Reshaping a minibinder against a peptidylprolyl isomerase

The binder covered a patch of a eukaryotic peptidylprolyl isomerase made of beta strands and neighboring loops, where hydrophobic side chains lay among charged ones. All structures and binding outcomes here were computed, not measured.

The target: MGVTRTVVREGAGRTPNAGEVVKAHYTGRLKDSGHEFDSSRDRGKPLTFVIGIGSVIKGWDEGISEMKLGEASTLHVTSDYGYGREGAGPIPPNADLEFDVELVAIGNDAIPGNSSVSTCEAFGIQLCAVQ

The starting binder, 78 residues long: VVDVSKVSEEDLRLFRSFYEQVKDSLDEEERREFLADQARWLLSLITGKMYIPGGPPTEDVKRVLEVGEEFLKRMENQ

Computed backbone of the complex, before any changes:
């Protein structure tokens, strides 16, 4: 299989449908060297993208489609489900990839603490427990 | 140089549809970033290459983004 998923932290919600807009944090590494080539966390906000239409690599379309809202997982992506023989930027040709992914929103559904307002005053005590 | 005339009207309608789903939930910076990523998707359809999402747009991405934005503006005036 071109993508496999290792669940790190289970989510508690629905999975996304093809054509939905989702938000996810990710960190991508070259599998062979462990070299990090990209991270949404370095940019300070999750990536917003359309799942299931080929707007992202195939390993993401298939792997993230199985993730529940709030799940954190590592995706193990073979090069043909990634950037293939062409590579892309810092990713060499035929590179197998690993992505640490956290699915933080599906459409208007978001995990607590990742909404636009996430304070004790706004939503009670549950968000304070993680701060 | 990318040939932006290869971007089909069908794909532009999808580009618009996806943006319309989210624009009201995004701030201005997030809208720009989303549209740039959608332009990368359109570019991938005509080049056959996959592009890393995020970051500043390249010249080819900017050209495709301009086509998408012109389409959005034209649809507002219908």
């Amino acid at each position: 299989m071109g993508v496999t998923r290792t669940v790190v932290r289970e989510g508690a919600g629905r999975t996304p449908n093809a054509g939905e807009v989702v938000k996810a944090h990710y960190t991508g590494r070259l599998k062979d060297s462990g070299h990090e080539f990209d991270s949404s966390r370095d940019r300070g906000k999750p990536l917003t993208f359309v799942i299931g239409i080929g707007s992202v690599i195939k390993g993401w379309d298939e792997g993230i489609s199985e993730m529940k809202l709030g799940e954190a997982s590592t995706l193990h992506v073979t090069s043909d489900y990634g950037y293939g023989r062409e590579g892309a930027g810092p990713i060499p040709p035929n590179a197998d990839l690993e992505f640490d992914v956290e699915l933080v929103a599906i459409g208007n559904d978001a995990i607590p603490g990742n909404s636009s307002v996430s304070t004790c005053e706004a939503f009670g005590i549950q968000l304070c427990a993680v701060q | 140089v990318v040939d932006v005339s290869k971007v089909s009207e069908e794909d532009l309608r999808l580009f618009r549809s996806f943006y319309e789903q989210v624009k009201d939930s995004l701030d201005e910076e997030e809208r720009r970033e989303f549209l740039a990523d959608q332009a990368r998707w359109l570019l991938s359809l005509i080049t056959g290459k996959m592009y890393i999402p995020g970051g500043p747009p390249t010249e080819d991405v900017k050209r495709v983004l301009e086509v998408g934005e012109e389409f959005l503006k034209r649809m507002e005036n219908q």

Each mutant was made from the best design so far, the incumbent, and compared with it. Substitutions were always in the binder, and only improvements were carried forward.

Leu26Ala shortened a loop residue that grazed the target's Lys23. Set against the incumbent, this mutant was a much weaker predicted binder, and no reliable pose emerged. So slight a contact hardly explained the loss, though leucine may have braced the binder's loop.

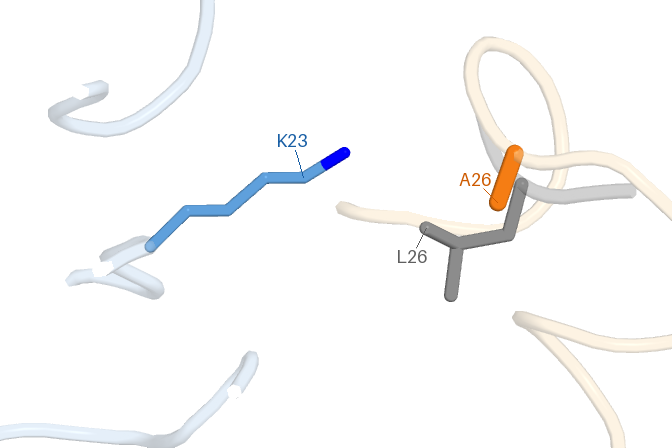
Leu26Ala beside the target's Lys23, with the old side chain gray, the new one orange and target residues blue. Throughout, dashed lines are the polar contacts of just the one model drawn; a bond that most other predictions lack is treated as absent in the text.

Phe18Tyr and Ile52Leu came together. In the first helix, Phe18 lay against the target's Gly19, Val50 and Ile53, while the loop residue Ile52 met its Tyr83 and Ala88. The pair was predicted to strengthen binding and became the incumbent. Tyr18 kept the same partners, and Leu52 touched the target's Phe37, Tyr83 and Pro90. Leucine may have suited those rings better, but neither substitution was tested alone.

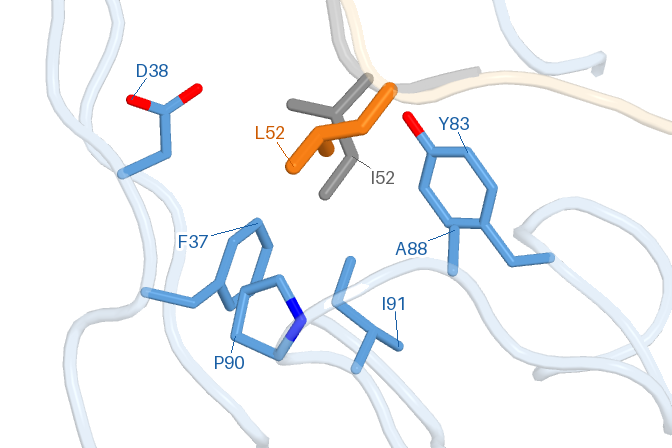
Ile52Leu among the target's Phe37, Tyr83, Ala88 and Pro90.

Val4Ile changed a residue with no lasting target contact, and Pro53His replaced a loop proline resting on the target's Leu47. Given both, the model expected diminished binding. Ile4 stayed clear, while His53 reached the target's Val56 as well as Leu47. Losing proline's rigidity may have outweighed the added contact, although Ile4 could have contributed.

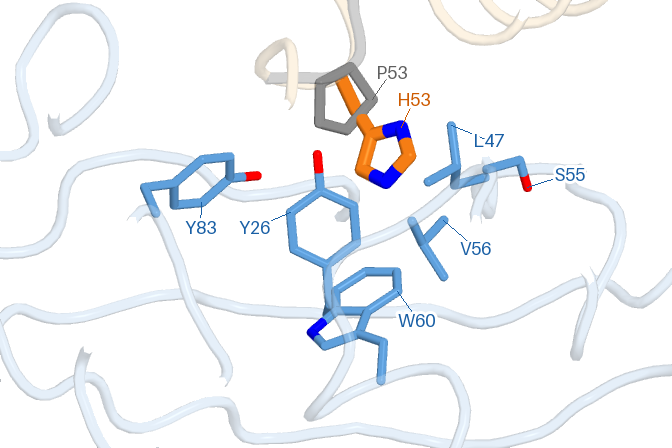
Pro53His near the target's Leu47 and Val56.

Glu30Lys reversed the charge of a second-helix residue lying against the target's Lys45. Per the model, binding fell sharply, leaving no dependable pose. Repulsion between the lysines was a likely cause.

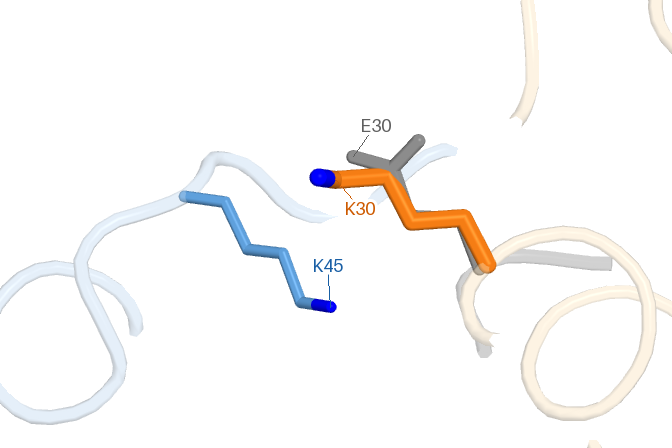
Glu30Lys by the target's Lys45, with the mutant laid onto the earlier pose.

Arg16His altered a first-helix residue that made no consistent contact with the target. The predicted verdict was a roughly equivalent binder, so Arg16 stayed. Histidine made no lasting contact either, which probably explained the indifference.

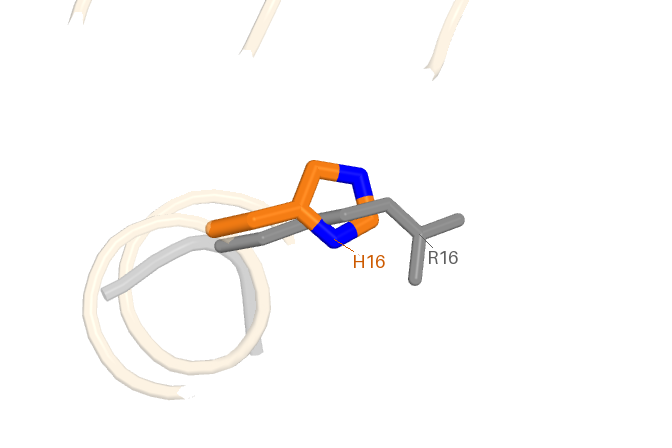
Arg16His, with no target residue close enough to draw.

Tyr18Phe restored the original ring against the target's Gly19, Val50 and Ile53, while Leu52Glu put an acid among its Phe37, Tyr83 and Pro90. This mutant was a far weaker predicted binder than the incumbent. Phe18 lost Gly19, and Glu52 lost Phe37 and sat near the target's Asp38. Like charges meeting in an oily pocket seemed the likelier culprit, though the pairing left that unproven.

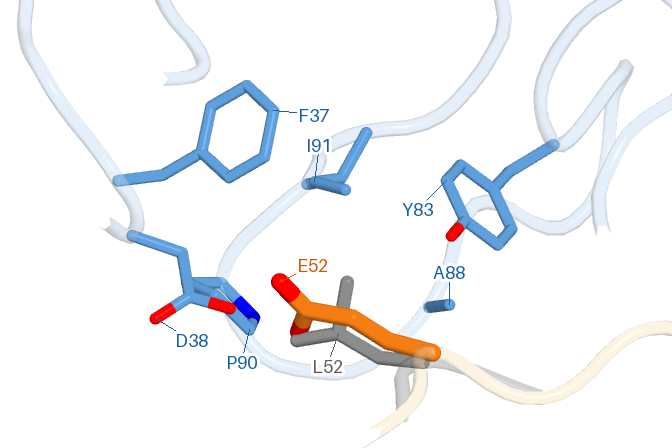
Leu52Glu near the target's Phe37, Asp38, Tyr83 and Pro90.

Glu33Ser removed a salt bridge from the second helix to the target's Lys45. It was predicted to leave binding about unchanged and was not kept. Ser33 had no stable partner, but the binder's Asp27 now paired with Lys45, perhaps making up the difference.

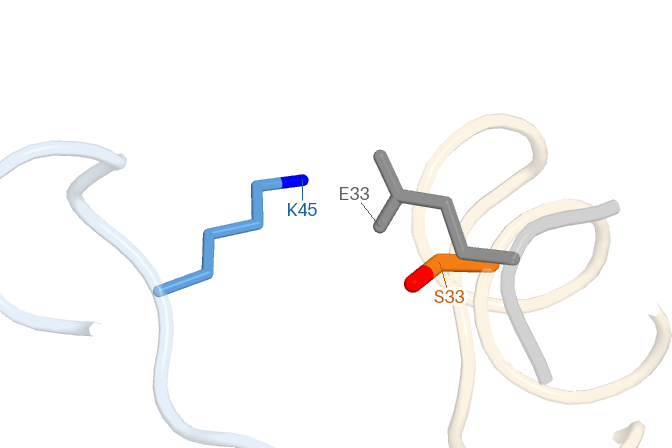
Glu33Ser and the target's Lys45.

Ser25Tyr enlarged a first-helix residue that skimmed the target's Lys23, and Phe34Ser stripped a second-helix ring from its Thr48 and Val50. Given these, the model expected weaker binding. The pose shifted: Tyr25 met the target's Val21, Gly107 and Asn108, Ser34 only brushed Thr48, and the binder's Glu29 lost its bridge to Lys45. The new contacts apparently failed to repay the lost ones.

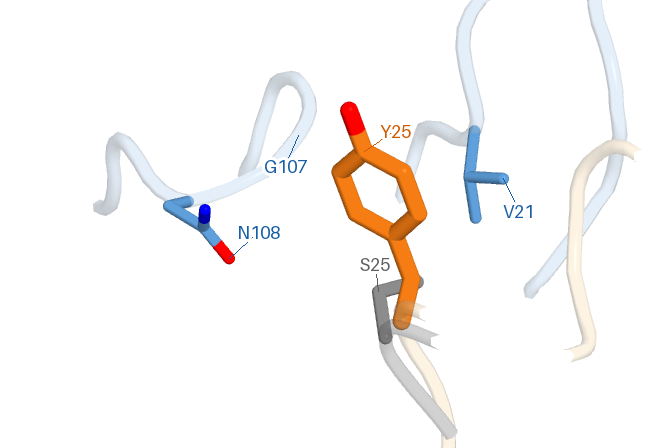
Ser25Tyr near the target's Val21, Gly107 and Asn108, with the old binder laid onto the new pose.

Val22Ala trimmed a first-helix side chain pressed against the target's Val21. Per the model, binding rose, making this the incumbent. Ala22 still touched Val21. The binder's Gln21 gained a hydrogen bond to the backbone of the target's Gly19, Ser25 made a backbone hydrogen bond to Lys23, and Leu26 settled on Thr48, although Glu33 lost its salt bridge. The smaller side chain probably let the helix sit closer to the strand.

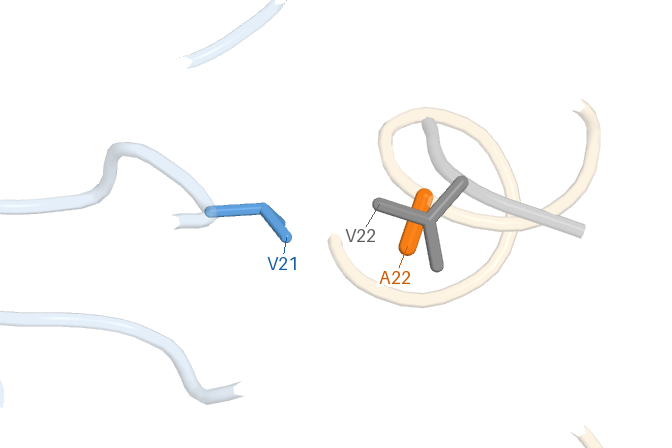
Val22Ala against the target's Val21.

Gln21Leu and Ala22Leu changed adjacent residues. Gln21 had hydrogen-bonded to the backbone of the target's Gly19 and Val21 and leaned on Glu20, while Ala22 touched Val21. The predicted verdict was a severely impaired binder with no trustworthy pose. Leucine's side chain could not supply those hydrogen bonds, and bulk at 22 may have added crowding.

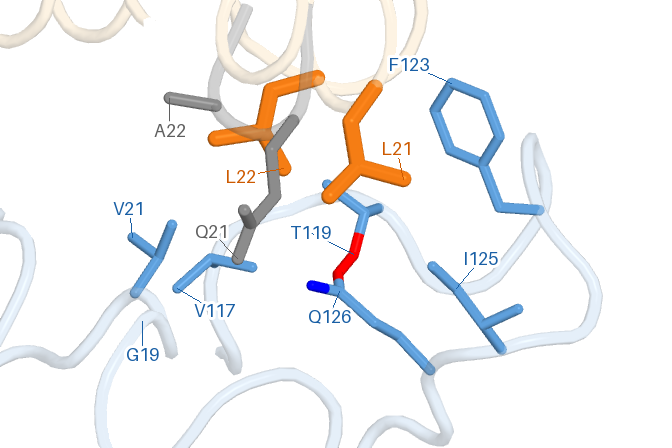
Gln21Leu and Ala22Leu with the target's Gly19 and Val21 among the residues drawn.

Phe34His replaced the ring on the target's Thr48 and Val50, and Asp37Val changed a residue of the same helix that barely reached its Leu47. This mutant was a much weaker predicted binder than the incumbent. His34 traded Val50 for the target's Val21, and Val37 met Leu47 and Phe49. The binder's Gln21 and Ser25 lost their hydrogen bonds to Val21 and Lys23, suggesting that one or both substitutions unseated the first helix.

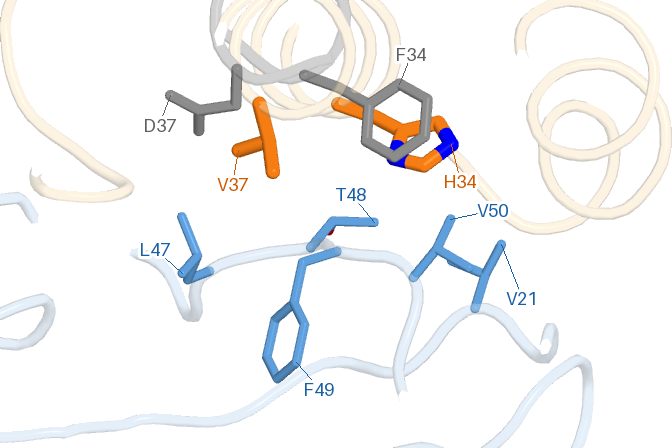
Phe34His and Asp37Val over the target's Val21, Leu47, Thr48, Phe49 and Val50.

Gln21Ile, on its own, replaced the amide bonded to the backbone of the target's Gly19 and Val21. It was predicted to weaken binding greatly. Ile21 scarcely touched Val21, and the binder's Asp27 lost its bridge to the target's Lys45. As with leucine, a hydrocarbon apparently could not stand in for a hydrogen-bonding group.

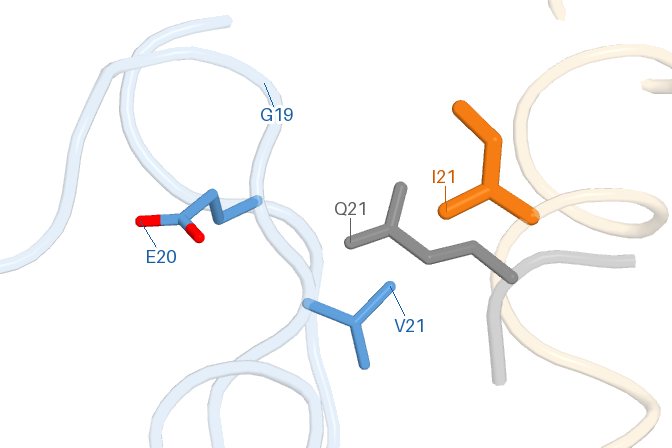
Gln21Ile beside the target's Gly19, Glu20 and Val21.

Asp27Ser and Glu30Tyr removed a loop acid bridged to the target's Lys45 and a helix acid lying against it. Given both, the model expected greatly diminished binding and found no convincing pose. Lost charge attraction was plausible, though tyrosine's bulk may also have mattered.

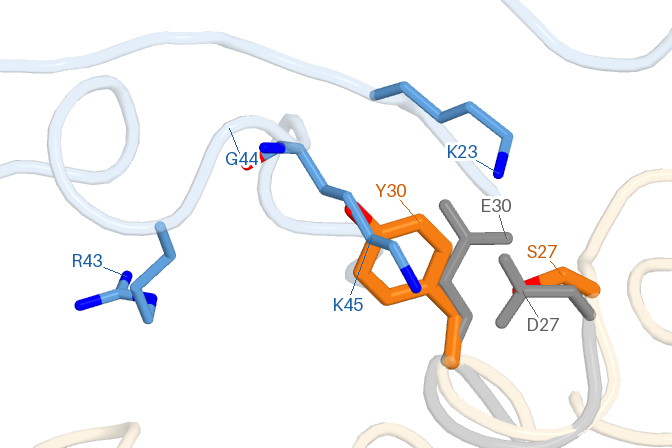
Asp27Ser and Glu30Tyr near the target's Lys23 and Lys45, with the mutant laid onto the earlier pose.

Tyr18Arg replaced the ring on the target's Gly19, Val50 and Ile53, while Glu30Asp shortened the acid beside its Lys45. Per the model, binding dropped steeply. In a shifted pose, Arg18 touched the target's Ile53 and Ser55, Asp30 bridged to its Lys23, and the binder's Gln21 lost its backbone partners. Arginine probably suited the hydrophobic patch poorly, but the shorter acid could have shared the blame.

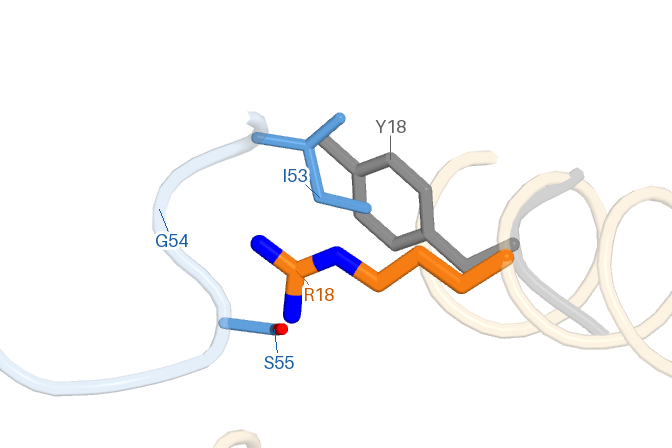
Tyr18Arg near the target's Ile53, Gly54 and Ser55, with the old binder laid onto the new pose.

Leu26Tyr enlarged the loop residue now resting on the target's Thr48. The predicted verdict was a badly impaired binder. The new tyrosine still touched Thr48, but the binder's Ser25 lost its bond to the target's Lys23, and Asp27 and Glu30 lost Lys45. Since alanine had also fared poorly, the loop seemed to need something leucine-sized.

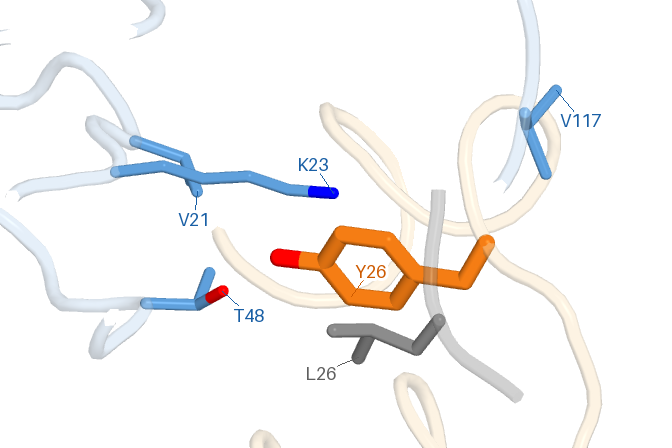
Leu26Tyr near the target's Val21, Lys23 and Thr48.

Phe34Trp put a larger ring where phenylalanine covered the target's Thr48 and Val50. Against the incumbent, this was a far weaker predicted binder, with no credible pose. Tryptophan was probably too big for the space, and mutants carrying the more polar serine or histidine had also lost ground.

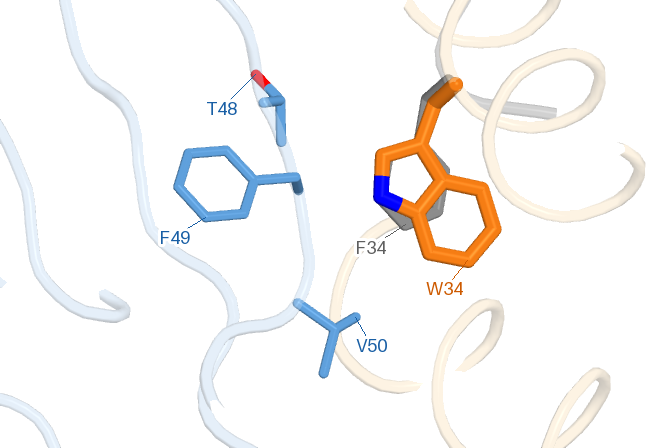
Phe34Trp over the target's Thr48, Phe49 and Val50.

Glu33Met replaced a second-helix acid that no longer had a regular target partner. It was predicted to strengthen binding and was kept. Met33 only grazed the target's Arg43, too little to explain the gain.

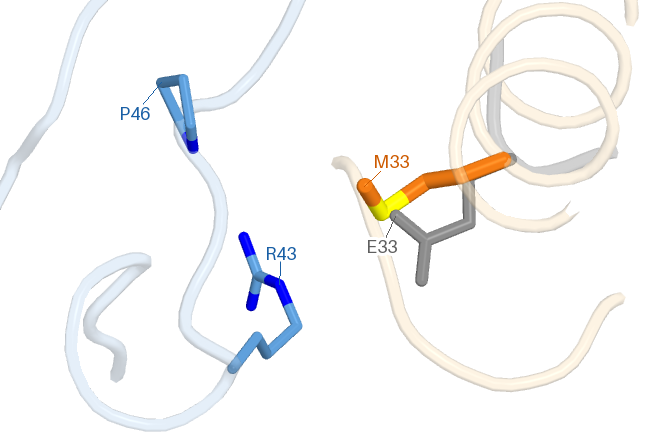
Glu33Met near the target's Arg43 and Pro46.

That mutant was the best overall, carrying Phe18Tyr, Val22Ala, Glu33Met and Ile52Leu. It was predicted to bind far better than the start, with a confidently modelled interface.

Its sequence: VVDVSKVSEEDLRLFRSYYEQAKDSLDEEERRMFLADQARWLLSLITGKMYLPGGPPTEDVKRVLEVGEEFLKRMENQ

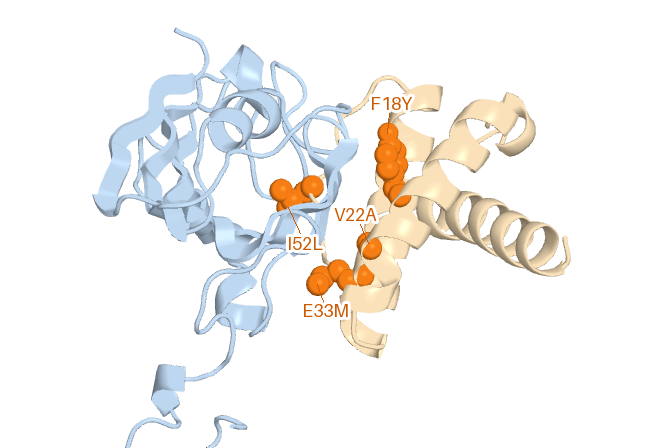
The final complex, with the target pale blue, the binder pale orange and side chains that differ from the start as orange spheres.

The predictions favored a close fit along the target's strands. On the binder, that meant an aromatic ring at 18 over the target's Val50 and Ile53, glutamine at 21 bonding to the backbone of Gly19 and Val21, and a small residue at 22. Leucine at 26 and phenylalanine at 34 suited the surface around the target's Thr48, and every replacement tried there came with weaker predicted binding.

They also favored acids at binder positions 27, 29 and 30 facing the target's Lys45, with Glu30 also bridging to Lys23, whereas 33 did better as methionine. Hydrophobic binder residues covered the rest: Leu52 on the target's Tyr83 and Pro90, Pro53 on its Leu47, and the untested Trp41 and Met50 near its Ile53 and Val56. The model argued against positive charge at 30, hydrophobic replacements at 21, extra bulk at 26 or 34 and, less certainly, charge at 18 or 52.